# Mutating a nanobody against a DUF1579 protein

The target is a DUF1579 domain-containing protein from Maritimibacter.

Target sequence: MTAPLTDHLGHYEGTGTWRDTTGTHHAYGVRLTLEARGEALGLSFRHVFHEEAGQPDVTLDLTLMPTAPGLLAFDLGGLPGRGHWDGATGVLAYQVPIPGNLVEATYLFDGGTARVAGSSEKNAAGHHIMWTETLTRA

Starting nanobody, numbered sequentially along the chain: QVQLQESGGGLVEAGGSLRLSCLGSGLISSLYEVGWFRQAPGKEREFVASIEGGSDTTNYADSVKGRFTISRDNAKNTVYLQMSSLKPEDTAVYYCAGFRPPLDAVWGQGTQVTVSS

Here is the predicted structure of the unmutated complex.
Amino acid sequence: MTAPLTDHLGHYEGTGTWRDTTGTHHAYGVRLTLEARGEALGLSFRHVFHEEAGQPDVTLDLTLMPTAPGLLAFDLGGLPGRGHWDGATGVLAYQVPIPGNLVEATYLFDGGTARVAGSSEKNAAGHHIMWTETLTRA
Amino acid sequence: QVQLQESGGGLVEAGGSLRLSCLGSGLISSLYEVGWFRQAPGKEREFVASIEGGSDTTNYADSVKGRFTISRDNAKNTVYLQMSSLKPEDTAVYYCAGFRPPLDAVWGQGTQVTVSS
């Protein structure tokens, strides 16, 4: 039995941290929405960095288009992205191009929670970033 | 929402030079990386150059190494792309983009560069 990603629609809140391989943890709050958009799904979030003066909130909005069972595509700033939903494990994974790099994010949905982990490829300076988030459906 | 605005595009003869500017609505120096991408008609957007926020480490696509230089001026909140020895193949819309971890990217609207033979 596999569950559809639409079982996890809703608003999520929680916290996260990111770091690169040389540096300090950077904590942030997360608000995330997974919603229906016709035949597609909307995945949007806001990161709030309360403890970093001058760091504005950051938002991202992805429209995930089903292309085959379990396969998703989207466009971010003219760059193609792709994702996969595995209903047997409750895992959503996707890749996002960023300036000079590629980032992969993985979400584990379990009941009313989502746990997130991600990382980037190594940049020219030999650094890559990693992050984790813990979110609860609100 | 952070926004980036490109300027400095135009028409230039092959072998010529052009300087693109990318001005941020917030502190560009706070971005982990800022980069330039370009897109020719009918082609996918491709990486051109980037500069790391903390270390000023730069990276270049092989096709522009030795001809283009990316730099940052924190006092003017601007990232530059100095393009030299321009070729018709460099004709494209050039986009500035910024990265803020963990996966936030912001894009400008683009500036046209046309290199005539």

All structures and binding outcomes here are computed, not measured.

## Design 1: F99Y

Weaker or stronger: the binder with F99Y? Stronger, the prediction says. In CDR3, either ring rests against the target's I98, V103 and I129. The added hydroxyl has no evident partner, but the binder's neighboring R100 gains a hydrogen bond to the backbone of target P56, so the benefit may be indirect. This design becomes the running best.

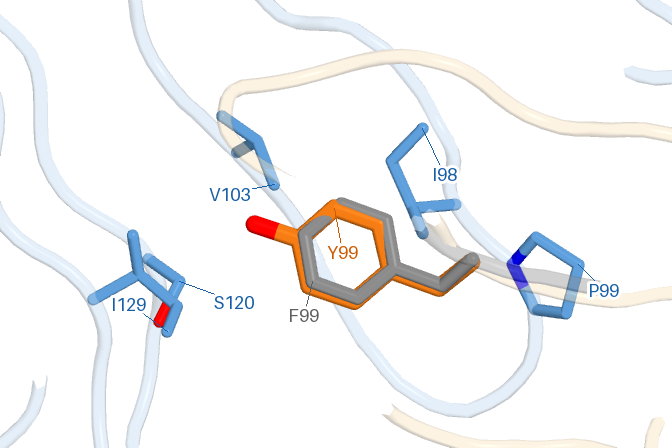
F99Y near target I98, V103 and I129, with the old side chain gray, the new one orange and target residues blue. Dashes in these pictures mark polar contacts in a single prediction; a bond that most other predictions lack is treated as absent in the text.

## Design 2: D104H

Is the D104H variant an upgrade or a downgrade? Neither; predicted binding moves sideways. Histidine leans on the target's V58 just as this CDR3 aspartate does. Elsewhere, binder A105 meets target I98, while binder R45 loses its hydrogen bond to the backbone of target G77. These shifts may cancel out, and D104 stays.

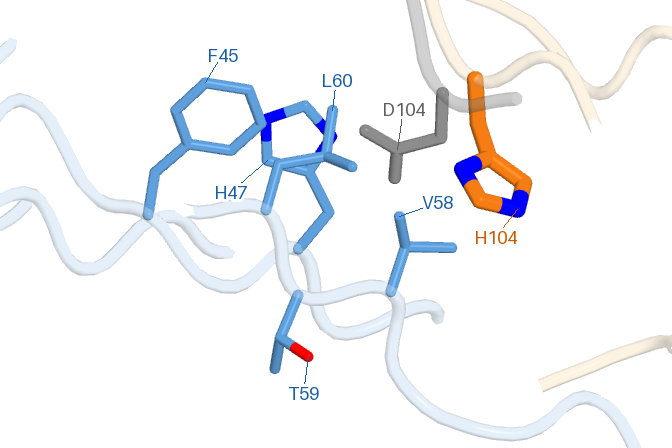
D104H beside target H47, V58 and L60.

## Design 3: P101L and D104F

True or false: the variant with P101L and D104F binds less tightly than the running best. True, far less tightly in the prediction. Beforehand, binder P101 lies against target W18 and I129, and binder D104 against target V58. Afterward, the binder cannot be placed reliably. Losing proline's rigidity or adding bulk could disturb CDR3, but neither mutation can be singled out. Both are dropped.

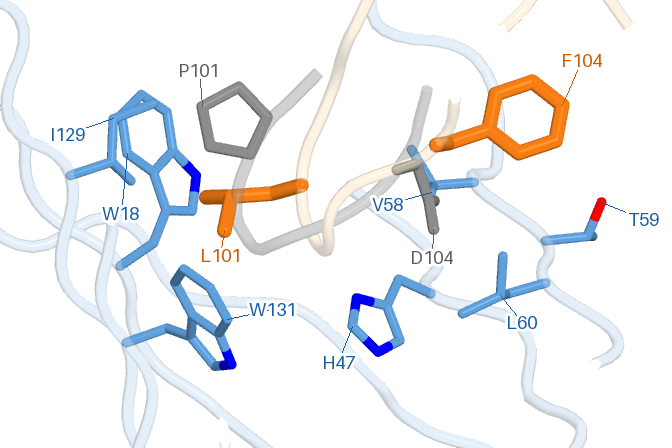
P101L and D104F with target W18, V58 and I129.

## Design 4: A105I

What does A105I do to the binder's predicted affinity? Raises it. This CDR3 alanine only grazes the target's I98 and P99, whereas isoleucine settles against its L76, V96 and I98. The larger hydrocarbon side chain probably fills space along that hydrophobic patch.

Farther away, binder E33 gains a hydrogen bond to target N123, and binder E44 and F47 reach target P80 and P99, respectively. A105I joins F99Y in the running best.

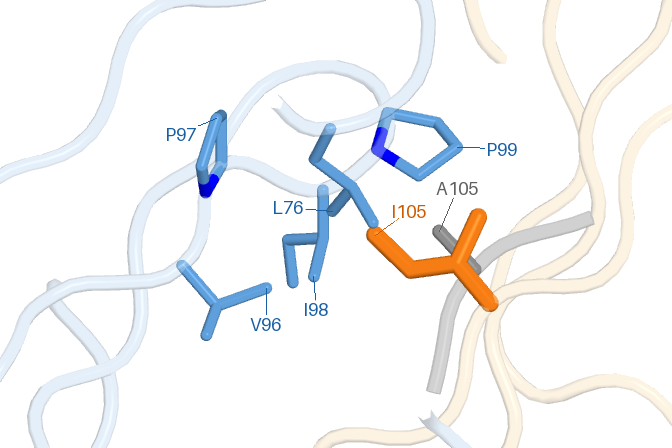
A105I with target L76, V96 and I98.

## Design 5: P102N

Is P102N expected to enhance or reduce affinity? To reduce it, sharply. This CDR3 proline nestles among the target's Y28, H47 and W131, and with asparagine no dependable bound arrangement emerges. Proline restrains the backbone and offers a compact surface to aromatic rings, which a flexible, polar residue probably cannot match. P102 stays.

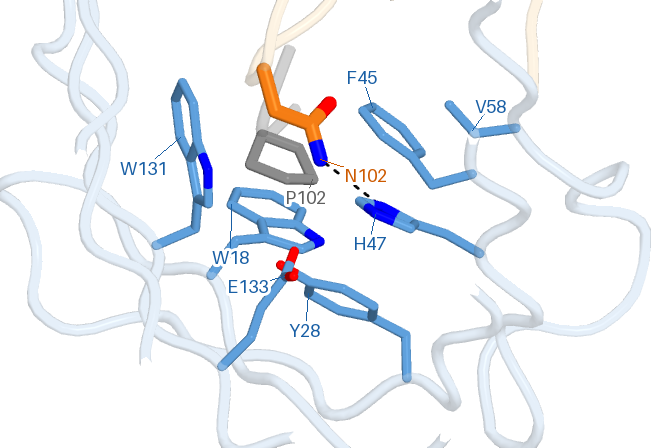
P102N among target Y28, H47 and W131.

## Design 6: D104H

With I105 now in place, does D104H undermine what the running best does well? Yes, predicted binding falls steeply. Binder D104 now hydrogen-bonds to target H47 as well as touching V58, and histidine keeps only the V58 contact. The binder's framework residues F37, R45 and F47 also lose touch with target L79, G78 and G100, respectively.

A previously harmless mutation has become costly, perhaps because the loop now sits in a way that suits aspartate. It is discarded.

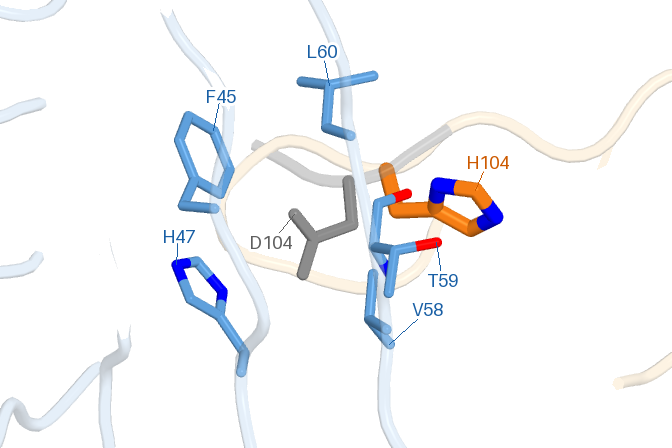
D104H near target F45, H47 and V58.

## Design 7: E33Y

Is the binder weaker or stronger with E33Y? Much weaker, as modelled. The CDR1 glutamate hydrogen-bonds to target N123, while tyrosine merely brushes target P99 and N101. Binder L103 gains contact with target V103, but binder E44 and F47 lose their packing. The bulky ring seems a poor substitute for a carboxylate that accepts a hydrogen bond, and E33 remains.

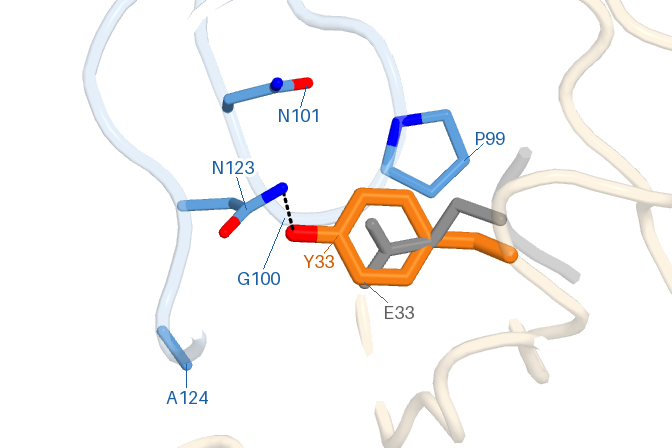
E33Y with target P99, N101 and N123.

## Design 8: S30I and D104E

Do S30I and D104E make an upgrade or a downgrade? A large downgrade in predicted binding. In CDR1, serine scarcely reaches target Q55, while isoleucine lies against Q55 and P56. In CDR3, glutamate keeps the charge and the contact with target V58 but loses the hydrogen bond to H47. The bond from binder E33 to target N123 also disappears. Glutamate may be too long, though its effect cannot be separated from that of S30I. Neither is kept.

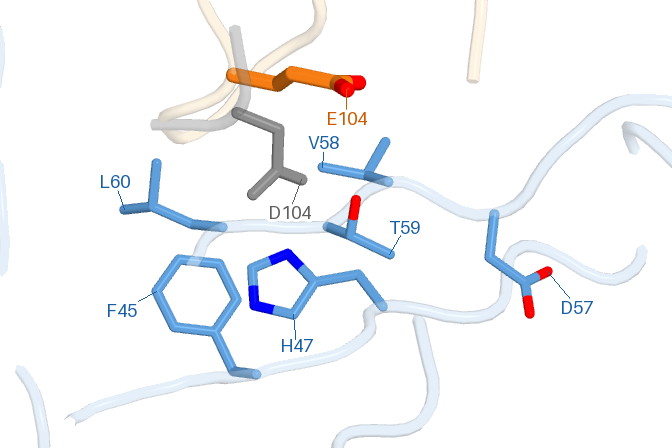
D104E beside target H47 and V58.

## Design 9: P102I

True or false: the P102I variant holds the target less tightly than the running best. True, by a wide computed margin. Proline's fit against target Y28, H47 and W131 gives way to a complex too uncertain to interpret. Since both isoleucine and asparagine fare badly, this site probably depends on proline's shape and stiffness more than on hydrophobicity. The proline is retained.

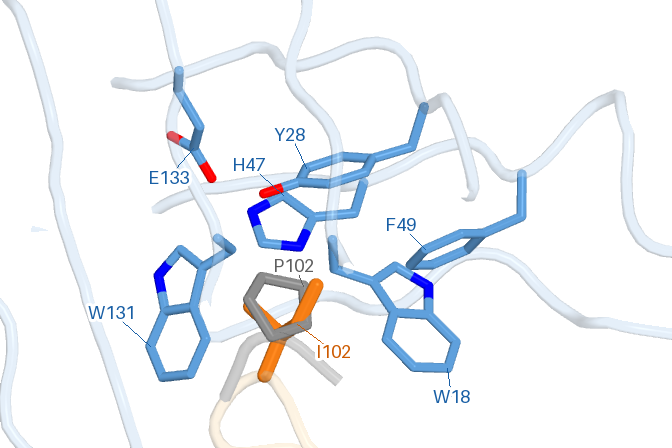
P102I among target Y28, H47 and W131.

## Design 10: A97L

What does A97L do to affinity? Lowers it greatly, according to the prediction. At the base of CDR3, alanine skims target P99, yet the larger leucine finds no lasting contact. Binder E33 loses its bond to target N123, and binder S50 leaves target P99. Unlike at position 105, added bulk may simply displace the binder's own residues. A97 stays.

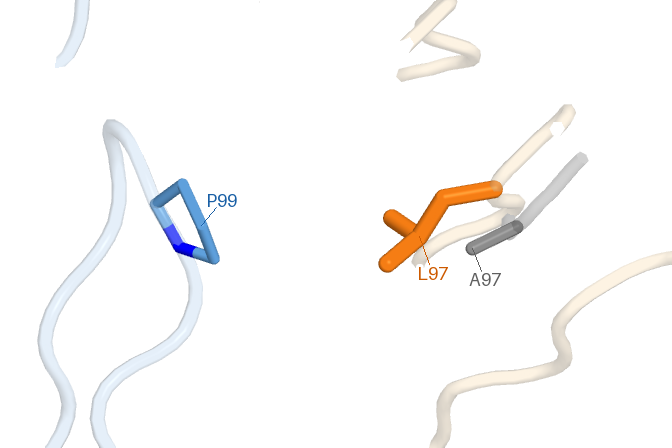
A97L near target P99.

## Design 11: Y99F and D104H

Are Y99F and D104H together expected to enhance or reduce affinity? To reduce it substantially. Phenylalanine keeps tyrosine's contact with target I129 but loses I98 and V103. Histidine still touches target V58 and this time both hydrogen-bonds to and rests on H47. Binder E33, F37 and E44 lose contacts as well. Neither mutation alone can be blamed, but a bond to target H47 is evidently not enough. The running best is unchanged.

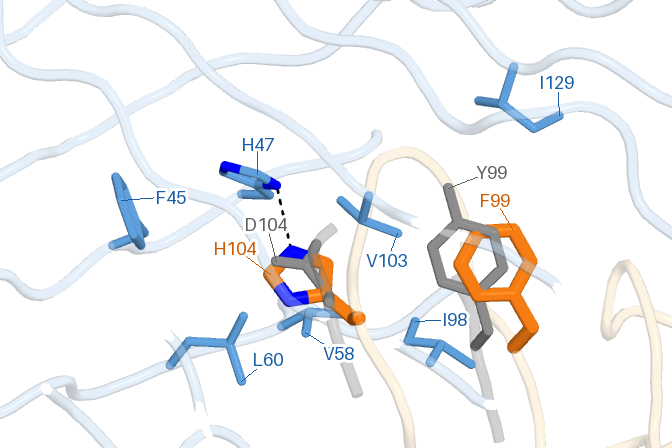
Y99F and D104H with target H47, V58, I98 and I129.

## Design 12: D104P

Does D104P undermine the running best's predicted binding? Yes, severely. Aspartate engages target H47 and V58, whereas the proline variant has no trustworthy placement. Proline removes the carboxylate and restricts the backbone, so what suits binder position 102 may distort the loop here. Aspartate is kept.

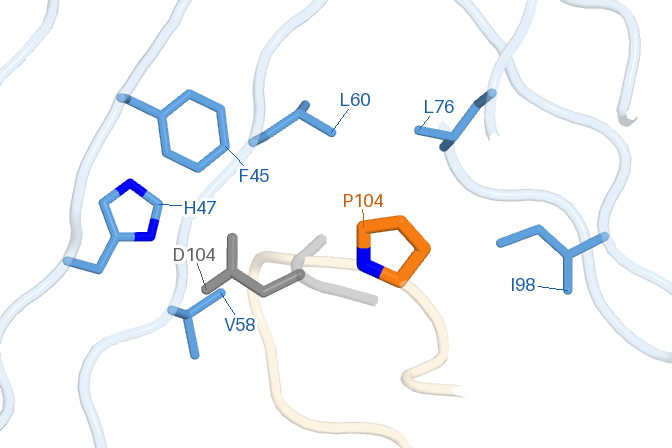
D104P near target H47, V58 and L60.

## Design 13: G54K and S55T

Weaker or stronger: the binder with G54K and S55T? Stronger, as computed. In CDR2, glycine has no stable contact, while lysine forms a salt bridge with target D20 and hydrogen bonds to T22 and T24. Its long, positively charged side chain suits this acidic, polar patch.

Position 55 stays peripheral, with serine grazing target A125 and threonine grazing A125 and H127. The contacts point toward lysine, but neither mutation is tested alone. Both enter the running best.

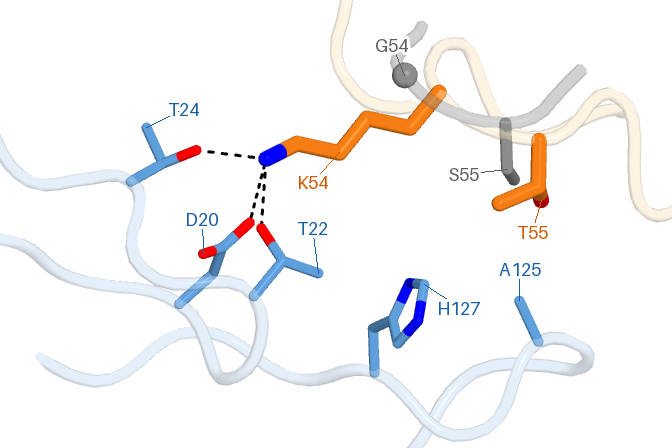
G54K and S55T with target D20, T22, T24, A125 and H127.

## Design 14: G98S

Is G98S an upgrade or a downgrade for binding? A predicted downgrade. Both residues make only glancing contact with target P99, and binder F37 even gains contact with target I98. The contacts do not explain the loss, though CDR3 may need glycine's backbone freedom. G98 stays.

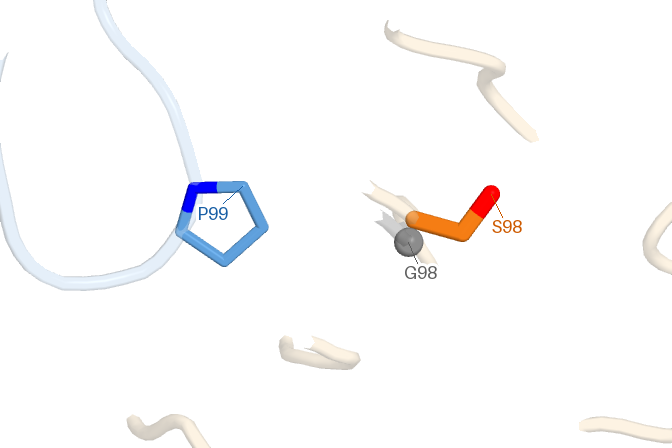
G98S beside target P99.

## Design 15: E52V

True or false: the E52V variant binds less tightly than the running best. True, modelled binding is far weaker. The CDR2 glutamate hydrogen-bonds to target N123 and H127. Valine's short, nonpolar side chain cannot, and only skims target A125 and H127. Binder Y99 regains contact with target I129, but binder E33, R45 and S50 lose packing. The missing polar bonds are the likely cause, and E52 is retained.

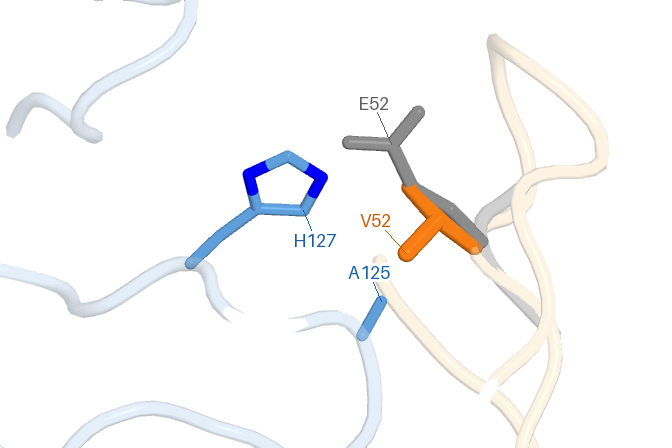
E52V near target A125 and H127, with the old binder laid onto the new pose.

## What the predictions favor

The best design carries G54K, S55T, F99Y and A105I. It is predicted to bind far better than the starting nanobody, with moderate confidence in the modelled interface.

Final sequence: QVQLQESGGGLVEAGGSLRLSCLGSGLISSLYEVGWFRQAPGKEREFVASIEGKTDTTNYADSVKGRFTISRDNAKNTVYLQMSSLKPEDTAVYYCAGYRPPLDIVWGQGTQVTVSS

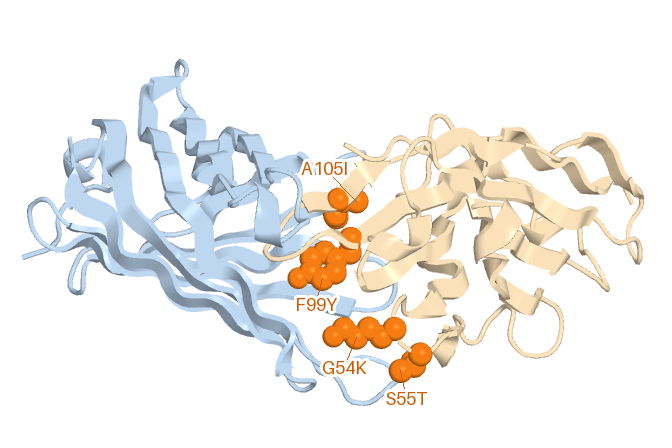
The final complex, with the target pale blue, the binder pale orange and side chains that differ from the start as orange spheres.

The predictions favor a CDR3 shaped to the target's aromatic and aliphatic strands: tyrosine at 99, proline at 102 against target H47 and W131, and isoleucine at 105 against target I98. Binder Y32, F37, F47, P101, L103 and W107 add packing, though none is tested individually. At 104, no replacement tried beats aspartate, even though its bond to target H47 is absent from the final model.

Around this core, they favor polar partners: glutamates at 33 and 52 facing target N123, with E52 also reaching H127, and lysine at 54, introduced alongside T55, facing target D20.

They disfavor replacing the binder's P102, enlarging its A97 or G98, and trading its bonding glutamates for aromatic or nonpolar side chains. Extra bulk appears useful only where the target offers a matching surface, and a mutation tolerated in one design needs checking again once its neighbors change.